# Varying an antibody Fv against a GIY-YIG domain-containing protein

The target was a GIY-YIG domain-containing protein: MDEFVVYILYSEKFSKNYTGFTSNLIARFNSHNLLETKGYTLKFRPWKVIHVEFFDSKSKAMKREKYLKTGIGRNFIQKLIANQ

The starting Fv, with each chain numbered sequentially, was: VH: EVQLLESGGGLVQPGGSLRLSCAASGFNFELSSMSWVRQAPGKGLEWVSSILPGDGLTYYADSVKGRFTISRDNSKNTLYLQMNSLRAEDTAVYYCARLKLNPNSFYYYPDVWGQGTTVTVSS VL: QAVLTQPASLSASPGASASLTCTLRSGINVGSYYIYWYQQKPGSPPQYLLRYYSDSDKQQGSGVPSRFSGSKDASANAGILLISGLQSEDEADYYCMITHPRGTVFGGGTKLTVL

Folding the sequences together gives this model.
Amino acid sequence: MDEFVVYILYSEKFSKNYTGFTSNLIARFNSHNLLETKGYTLKFRPWKVIHVEFFDSKSKAMKREKYLKTGIGRNFIQKLIANQ
Amino acid sequence: EVQLLESGGGLVQPGGSLRLSCAASGFNFELSSMSWVRQAPGKGLEWVSSILPGDGLTYYADSVKGRFTISRDNSKNTLYLQMNSLRAEDTAVYYCARLKLNPNSFYYYPDVWGQGTTVTVSS
Amino acid sequence: QAVLTQPASLSASPGASASLTCTLRSGINVGSYYIYWYQQKPGSPPQYLLRYYSDSDKQQGSGVPSRFSGSKDASANAGILLISGLQSEDEADYYCMITHPRGTVFGGGTKLTVL
């Protein structure tokens, strides 16, 4: 069964967050936190995963990721961060 | 201190319905993932359902899909399990559990459990 | 075949050690999983004890005595719960668990008797 993950990263050091989706969260997190040599997430290492949501289809995960990048979704993310 | 207190168990006939409640205190319920786990008499633990914070994304074991509905009321700090079309094999103690994120595996696991409420499905 | 297999029972003497096994079915490798352990005393809910992935990645549950520890036996494809210095209050059912994206999978449990 294919699994897709929508995830939220938090950088405590820089007070930054990032929302993405992947079919392999461990590999994707290591890419963000260690292996990538360019991009937004490189600038604000280290990261931790503060939230995950699992889906059985790519389209559901993509729709959810887009929702989390809206104003309502950002408010939810800020609450998660404040609860850290 | 984190506390979870289940209620609503009882005796019900096959095909009947029952709603379980779990009152939560001592933590930020609104931002926590929650779960139901059951244990049939003399048997082991079986995961039933989970609900995430926010919009309340839900997951179900195959054995209960379409019959059970997990929900939450964040204003009352209460988790629910609506159980419909009950069967004899649903007879169990039902535990409410808080889920915590493993920061290295990125999966949720039960870290705090309630005392349980007993559901008996019998003619 | 069950995903996680535990022996139904185990007996050990006070002061001795007990080694409880949790064997993963063929096709999945214990090295890739956190093995979680739960204790359940009669009439009580389960309580989280600990999880073990490796010696550098493990976690003891709050208030759980250090005489409870986790390990793995790769050749047996098994997680291990070691309880040293057994006390009478350690008599309980012990469940292993692994996680997957949409839930959890428990072993069948081992009843530990302290004689």
């Amino acid at each position: 069964m294919d699994e897709f993950v929508v995830y939220i990263l938090y950088s405590e050091k820089f007070s930054k967050n990032y929302t993405g989706f992947t079919s392999n969260l461990i590999a994707r997190f290591n890419s963000h936190n260690l292996l990538e040599t360019k991009g937004y997430t490189l600038k604000f290492r280290p990261w931790k995963v503060i939230h995950v949501e699992f889906f059985d289809s790519k389209s559901k995960a993509m729709k959810r990721e887009k929702y989390l990048k809206t104003g309502i979704g950002r408010n939810f993310i800020q609450k998660l961060i404040a609860n850290q | 201190e984190v506390q979870l207190l289940e209620s609503g168990g009882g005796l019900v006939q096959p095909g009947g319905s029952l709603r379980l409640s779990c009152a939560a205190s001592g933590f930020n319920f609104e931002l926590s993932s929650m779960s139901w786990v059951r244990q049939a008499p003399g048997k082991g633990l079986e995961w039933v359902s989970s609900i995430l914070p926010g919009d309340g994304l839900t997951y179900y074991a195959d054995s209960v899909k379409g019959r059970f509905t997990i929900s939450r009321d964040n204003s009352k700090n209460t988790l629910y399990l609506q159980m419909n079309s009950l069967r004899a094999e649903d007879t169990a103690v039902y535990y409410c559990a808080r889920l915590k994120l493993n920061p290295n595996s990125f999966y949720y696991y039960p870290d705090v459990w309630g005392q349980g409420t007993t559901v008996t499905v019998s003619s | 075949q069950a995903v996680l297999t535990q022996p139904a029972s185990l007996s050990a003497s006070p002061g001795a050690s007990a080694s409880l096994t949790c064997t993963l079915r063929s096709g999945i490798n214990v090295g890739s999983y956190y093995i979680y352990w739960y204790q359940q005393k009669p009439g009580s809910p389960p309580q989280y004890l600990l999880r073990y992935y490796s010696d550098s990645d493990k976690q003891q549950g709050s208030g759980v005595p250090s005489r409870f520890s986790g390990s793995k036996d790769a050749s047996a494809n098994a997680g291990i719960l070691l309880i040293s210095g057994l006390q009478s209050e350690d008599e309980a059912d012990y469940y292993c668990m692994i996680t997957h994206p949409r839930g959890t999978v428990f072993g069948g449990g081992t009843k530990l008797t302290v004689l």

All structures and binding outcomes here were predicted by computation, and none was measured in an assay.

## 1. Heavy-chain G54F

Heavy-chain Gly54, in CDR-H2, only grazed the target's Phe76. With G54F, predicted binding was essentially unaffected, and the parent sequence was kept. The new ring lay against target Ile72 and Phe76, but heavy-chain Asp55 stopped packing against target Tyr67, so gain and loss may have cancelled.

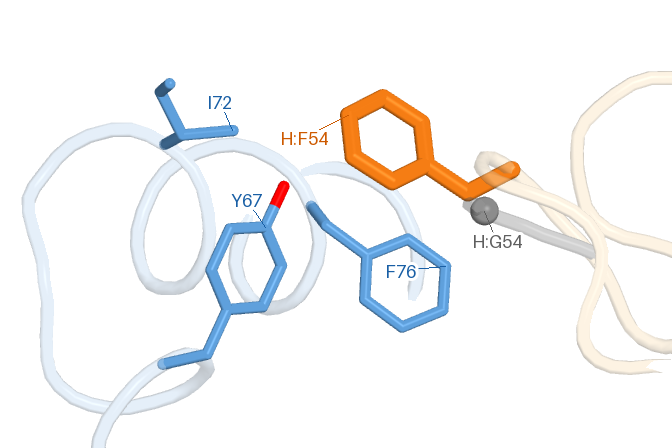
Heavy-chain G54F, with the old residue in gray, the new one in orange, and target Tyr67, Ile72 and Phe76 in blue. Throughout, dashed lines are the polar contacts of just the one model drawn; the discussion ignores those that don't recur across predictions.

## 2. Heavy-chain G54I

G54I put a branched side chain at the same heavy-chain position, beside target Phe76. The model suggested that this left affinity about where it was, and glycine stayed. Isoleucine reached target Phe76 and Lys79, while heavy-chain Pro53 and Asp55 lost their packing against target Phe76 and Tyr67, respectively. Added bulk again seemed merely to trade contacts.

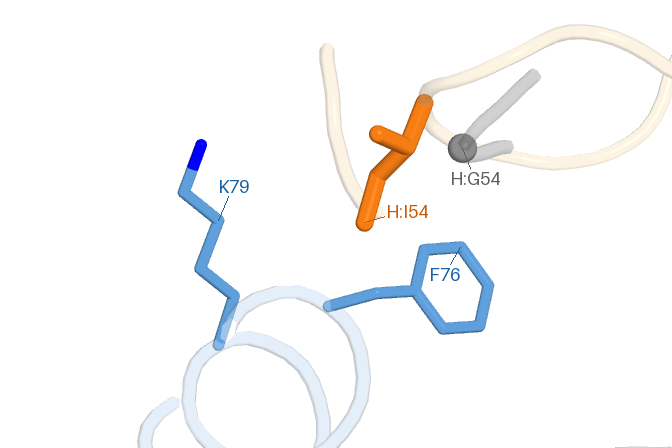
Heavy-chain G54I beside target Phe76 and Lys79.

## 3. Heavy-chain L52R

Heavy-chain Leu52, in CDR-H2, rested against target Glu53. The prediction for L52R was a setback, and the mutant was dropped. Arginine formed no salt bridge with that glutamate and only brushed target Val52 and Phe54. Elsewhere, light-chain Arg102 paired with target Glu3, and heavy-chain Asp55 lost its packing against target Tyr67. A long, charged side chain probably fitted this spot poorly.

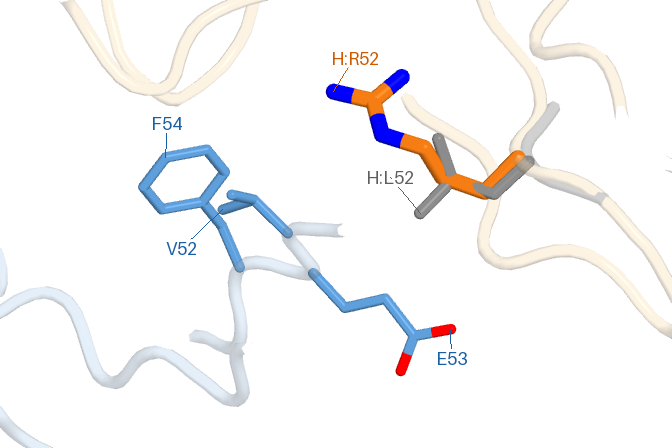
Heavy-chain L52R with target Val52, Glu53 and Phe54.

## 4. Heavy-chain Y59V and light-chain P101I

Heavy-chain Tyr59, in CDR-H2, lay against target Phe54 and hydrogen-bonded to its backbone, while light-chain Pro101, in CDR-L3, touched target Glu3 and Phe54. The mutant bearing Y59V and P101I was predicted to bind worse than the parent sequence and was set aside.

Isoleucine kept proline's partners, but valine made no lasting contact. Among other shifts, heavy-chain Asp55 lost its salt bridge to target Arg64. Losing the tyrosine's hydrogen bond was a plausible cause, though neither replacement was tried alone.

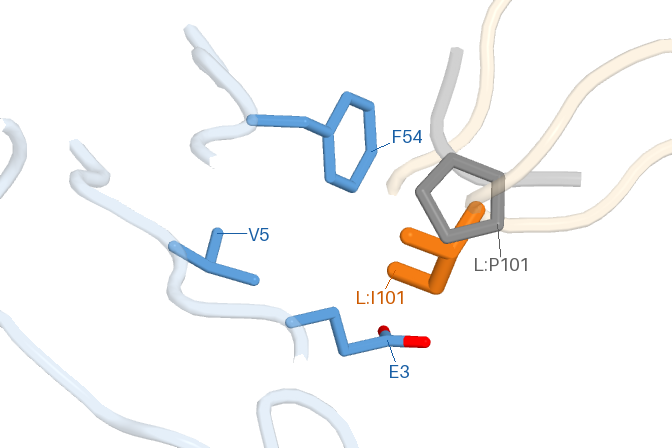
Light-chain P101I with target Glu3, Val5 and Phe54.

## 5. Heavy-chain Y107L

Heavy-chain Tyr107, in CDR-H3, also leaned on target Phe54. Under Y107L, the modelled interaction was more favourable, and this mutant became the parent sequence. Leucine held the same contact, and light-chain Arg102 gained a salt bridge to target Glu3. The smaller hydrophobic side chain may have let the neighbouring loops settle more comfortably.

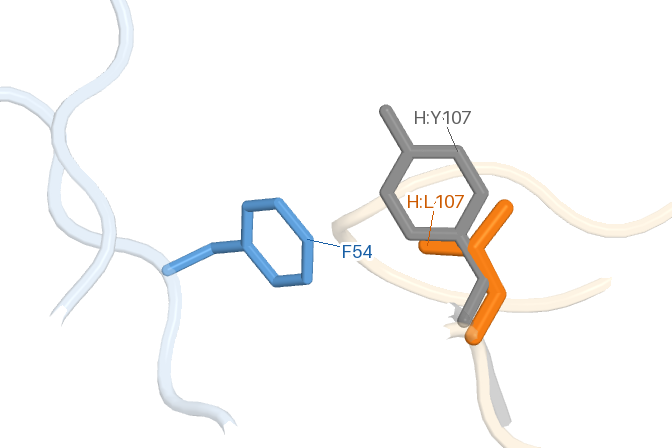
Heavy-chain Y107L next to target Phe54.

## 6. Heavy-chain E30Y

Heavy-chain Glu30, in CDR-H1, formed a salt bridge with Lys79 on a target helix. The model suggested that E30Y lowered affinity, so glutamate stayed. Tyrosine lay against target Phe76 and Lys79, but that packing apparently did not repay the cost of exchanging a charged partner for a bulky ring.

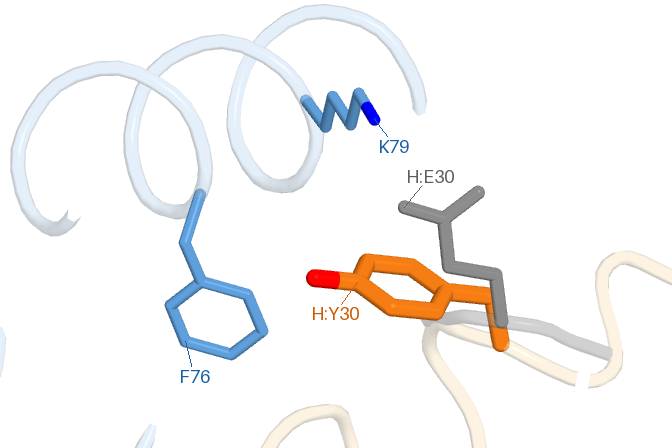
Heavy-chain E30Y with target Phe76 and Lys79.

## 7. Light-chain H100R

Light-chain His100, in CDR-L3, had no persistent contact with the target. H100R came out as a predicted improvement and joined Y107L in the parent sequence. Arginine made no stable contact either, so the contacts did not explain the gain. Longer-range attraction to the target's acidic residues was one possibility.

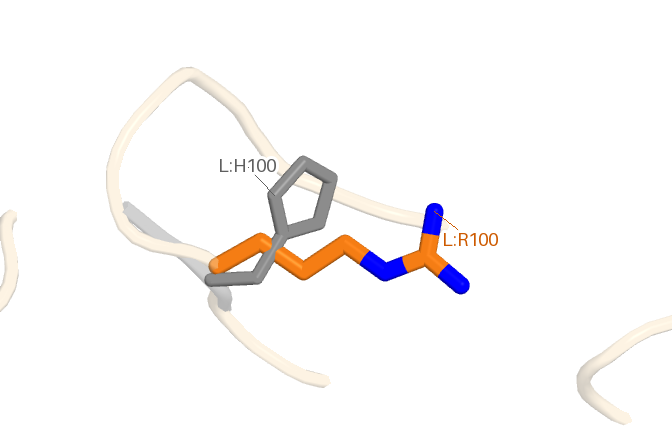
Light-chain H100R, with no target residue near enough to draw.

## 8. Heavy-chain D55G and L57P

In the current parent's CDR-H2, heavy-chain Asp55 hydrogen-bonded to target Tyr67, and heavy-chain Leu57 touched target Phe55. The mutant carrying D55G and L57P was expected to bind better than the parent sequence, and both replacements were carried forward.

Glycine gave up the hydrogen bond and just skimmed target Arg64. Proline sat against target Glu53 and Phe55, and heavy-chain Tyr59 regained packing against target Phe54. Glycine permits unusual backbone angles and proline restricts them, so together they may have shaped the loop to suit the target strand. Their separate contributions remained unknown.

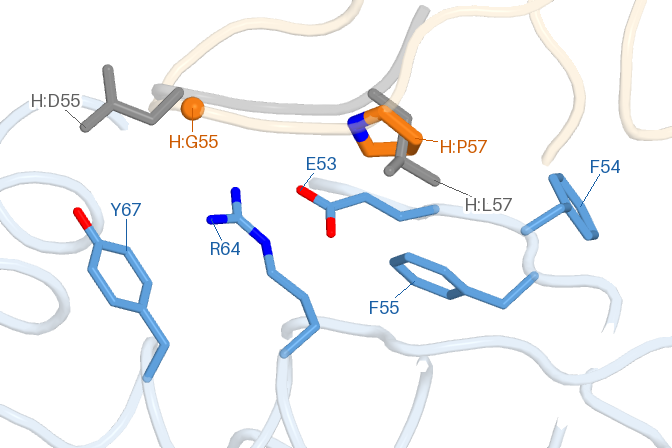
Heavy-chain D55G and L57P with target Glu53, Phe54, Phe55, Arg64 and Tyr67.

## 9. Heavy-chain F106E

Heavy-chain Phe106, in CDR-H3, nestled among target Leu25, Ile26, Phe29 and Val49. Under F106E, binding was predicted to be strongly disfavoured, and the mutant was discarded. Glutamate reached only Leu25 and Val49 of that group. It probably paid twice, covering less of the hydrophobic patch and bringing a charge onto it.

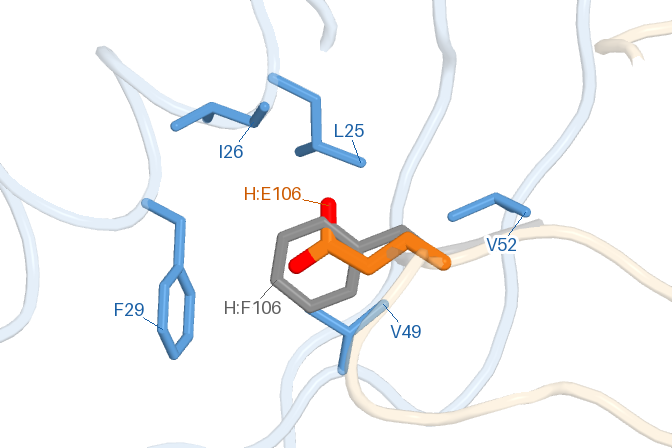
Heavy-chain F106E among target Leu25, Ile26, Phe29, Val49 and Val52.

## 10. Heavy-chain L52V and G55N

Heavy-chain Leu52 touched target Glu53, and heavy-chain Gly55 lay at the edge of target Arg64. In the model, L52V with G55N left affinity roughly unchanged, so neither was adopted. Valine kept leucine's contact, while asparagine hydrogen-bonded to target Tyr67 and, through its backbone, to target Arg64. These bonds may have done little more than replace bonds to water, or the two replacements may have offset each other.

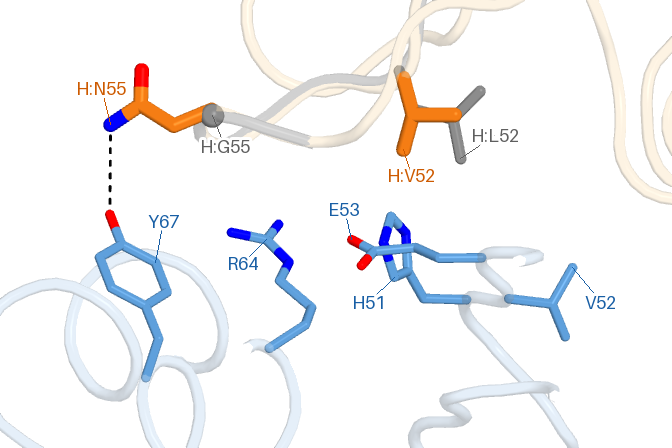
Heavy-chain L52V and G55N with target His51, Val52, Glu53, Arg64 and Tyr67.

## 11. Heavy-chain F106Y

F106Y added a hydroxyl to the heavy-chain ring that contacted target Leu25, Ile26, Phe29 and Val49. The computed result was a setback, and phenylalanine stayed. Tyrosine kept three of those partners but exchanged target Phe29 for Val52. The polar tip probably sat poorly in the oily patch and nudged the ring aside.

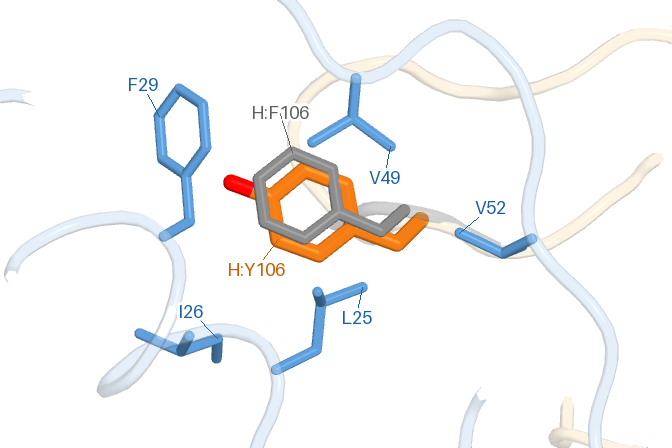
Heavy-chain F106Y among target Leu25, Ile26, Phe29, Val49 and Val52.

## 12. Light-chain T99L

Light-chain Thr99, in CDR-L3, had no regular partner on the target. The T99L mutant was predicted to bind about as well as the parent sequence, which was retained. Leucine likewise stayed clear of the target, probably explaining the lack of effect, although light-chain Arg102 moved its packing from target Asp56 to Phe54.

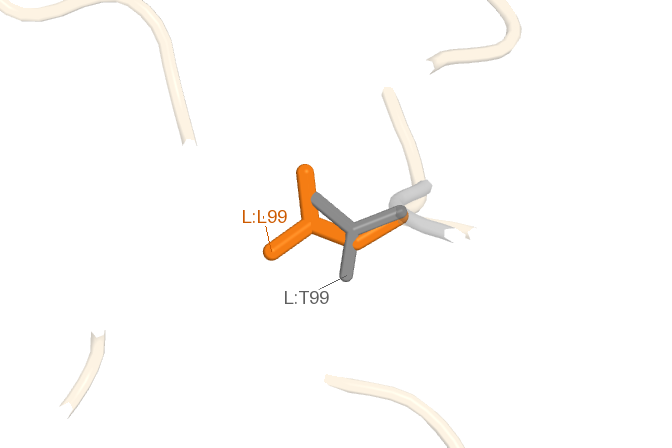
Light-chain T99L, with no target residue close enough to show.

## 13. Light-chain R102K

Light-chain Arg102, in CDR-L3, formed a salt bridge with target Glu3 and touched target Asp56. With R102K, the modelled interaction was largely unaffected, and arginine was kept. Lysine paired with target Asp56 instead and lay against target Phe54. With two acidic partners in reach, either positive side chain seemed to serve.

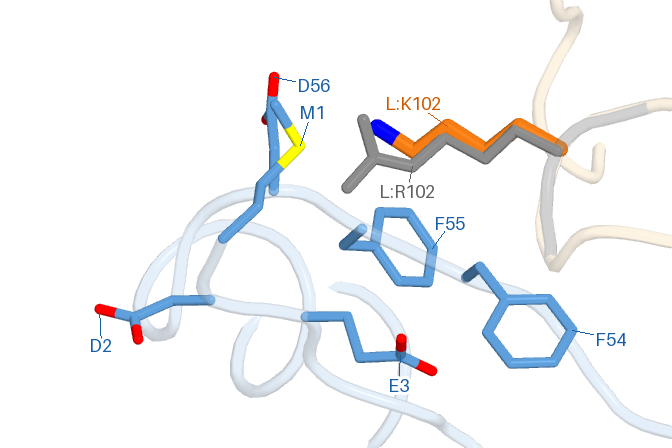
Light-chain R102K with target residues including Glu3, Phe54 and Asp56.

## 14. Heavy-chain L107G and light-chain T99L

Heavy-chain Leu107 rested on target Phe54, while light-chain Thr99 made no lasting target contact. The model put affinity lower with L107G and T99L, and the pair was dropped.

Glycine lost the leucine's contact and only grazed target Val52, and light-chain Leu99 stayed off the target. Heavy-chain Tyr108 gained a hydrogen bond to target His51, and light-chain Arg102 again moved from target Asp56 to Phe54. Because T99L alone had been neutral, the missing side chain at heavy-chain position 107 was the likelier cause.

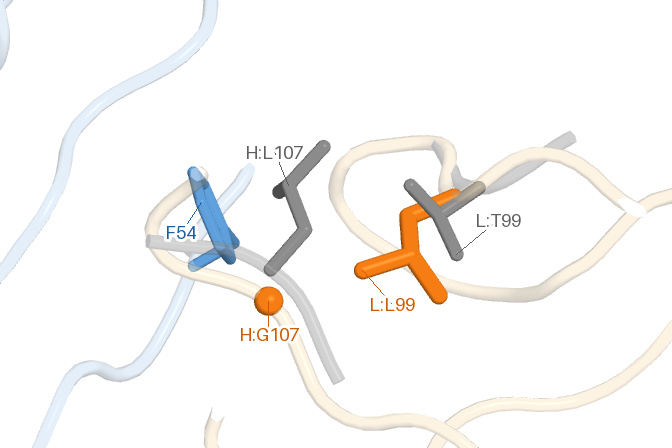
Heavy-chain L107G and light-chain T99L with target Phe54.

## 15. Heavy-chain E30L and L31I

In CDR-H1, heavy-chain Glu30 paired with target Lys79, and heavy-chain Leu31 lay along target Phe76, Lys79, Leu80 and Asn83. E30L with L31I amounted to a neutral change in predicted binding and was not kept.

The new leucine only brushed target Phe76 and Lys79, the isoleucine lost target Phe76, and heavy-chain Tyr108 gained a hydrogen bond to target His51. The salt bridge thus appeared dispensable in this setting, suggesting that its loss was not the whole explanation for E30Y.

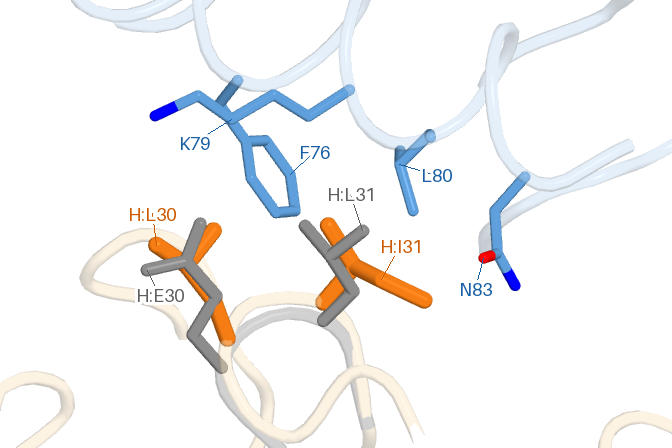
Heavy-chain E30L and L31I along target Phe76, Lys79, Leu80 and Asn83.

## 16. Heavy-chain F106K

F106K placed a positive charge where heavy-chain Phe106 met target Leu25, Ile26, Phe29 and Val49. This mutant was expected to hold the target less well than the parent sequence and was rejected. Lysine touched all four residues, presumably through its long hydrocarbon stem, but its charged tip was likely costly in such nonpolar surroundings.

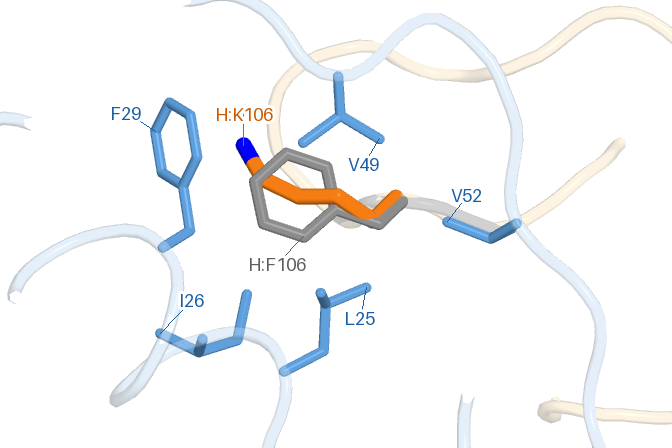
Heavy-chain F106K among target Leu25, Ile26, Phe29, Val49 and Val52.

## 17. Heavy-chain P57F and Y108I

Heavy-chain Pro57 touched target Glu53 and Phe55, while heavy-chain Tyr108, in CDR-H3, lay against target Val52 and hydrogen-bonded to its backbone. Under P57F and Y108I, the predicted interaction was far less favourable, and the parent sequence stood.

Phenylalanine kept proline's partners and added target Arg64. Isoleucine lost the backbone bond and met target Phe54 instead. The whole Fv shifted on the target, and the losses included a hydrogen bond from the backbone of heavy-chain Gly54 to target Arg64. An altered CDR-H2 shape, a missing CDR-H3 anchor or both could have been responsible.

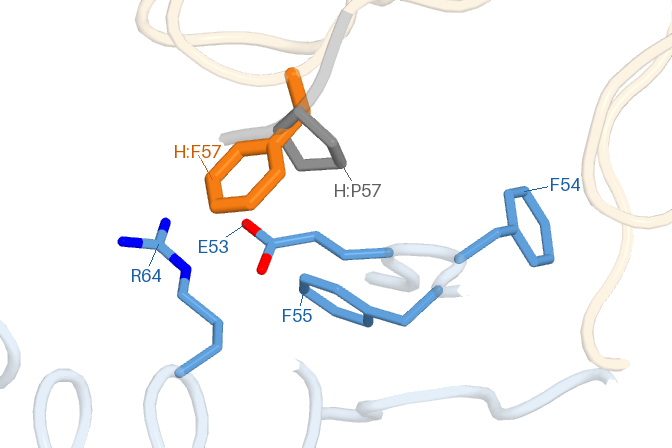
Heavy-chain P57F with target Glu53, Phe54, Phe55 and Arg64.

## The best design

Mutant 8 ranked highest, combining heavy-chain D55G, L57P and Y107L with light-chain H100R. It was predicted to bind far better than the starting Fv, and its interface was modelled with confidence.

Its sequence was: VH: EVQLLESGGGLVQPGGSLRLSCAASGFNFELSSMSWVRQAPGKGLEWVSSILPGGGPTYYADSVKGRFTISRDNSKNTLYLQMNSLRAEDTAVYYCARLKLNPNSFLYYPDVWGQGTTVTVSS VL: QAVLTQPASLSASPGASASLTCTLRSGINVGSYYIYWYQQKPGSPPQYLLRYYSDSDKQQGSGVPSRFSGSKDASANAGILLISGLQSEDEADYYCMITRPRGTVFGGGTKLTVL

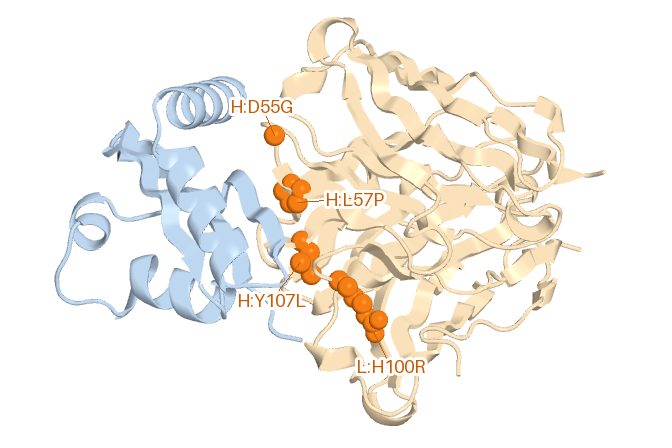
The final complex, with the target in pale blue, the Fv in pale orange and the side chains that differ from the start as orange spheres.

## What this target wanted from a binder

The predictions favoured phenylalanine at heavy-chain position 106, against target Leu25, Ile26, Phe29 and Val49. Along the target strand from Val49 to Phe55, they favoured nonpolar packing by heavy-chain Leu52, Pro53, Pro57, Leu101 and Leu107. Heavy-chain Tyr59 and Tyr108 bonded to that strand's backbone and looked worth keeping, although each was replaced only in a double mutant.

Around this core, the preferred design had heavy-chain Gly55 together with Pro57, and an aliphatic residue at heavy-chain position 31 against the helix bearing target Lys79. On the light chain, it had arginine at position 100 and a positive charge at 102, near target Glu3 and Asp56.

On the heavy chain, the predictions argued against a charge or hydroxyl at 106 (glutamate above all), arginine at 52, tyrosine at 30, P57F combined with Y108I, and probably glycine at 107. Extra contacts alone, as with bulkier residues at heavy-chain position 54, were not enough to raise predicted affinity.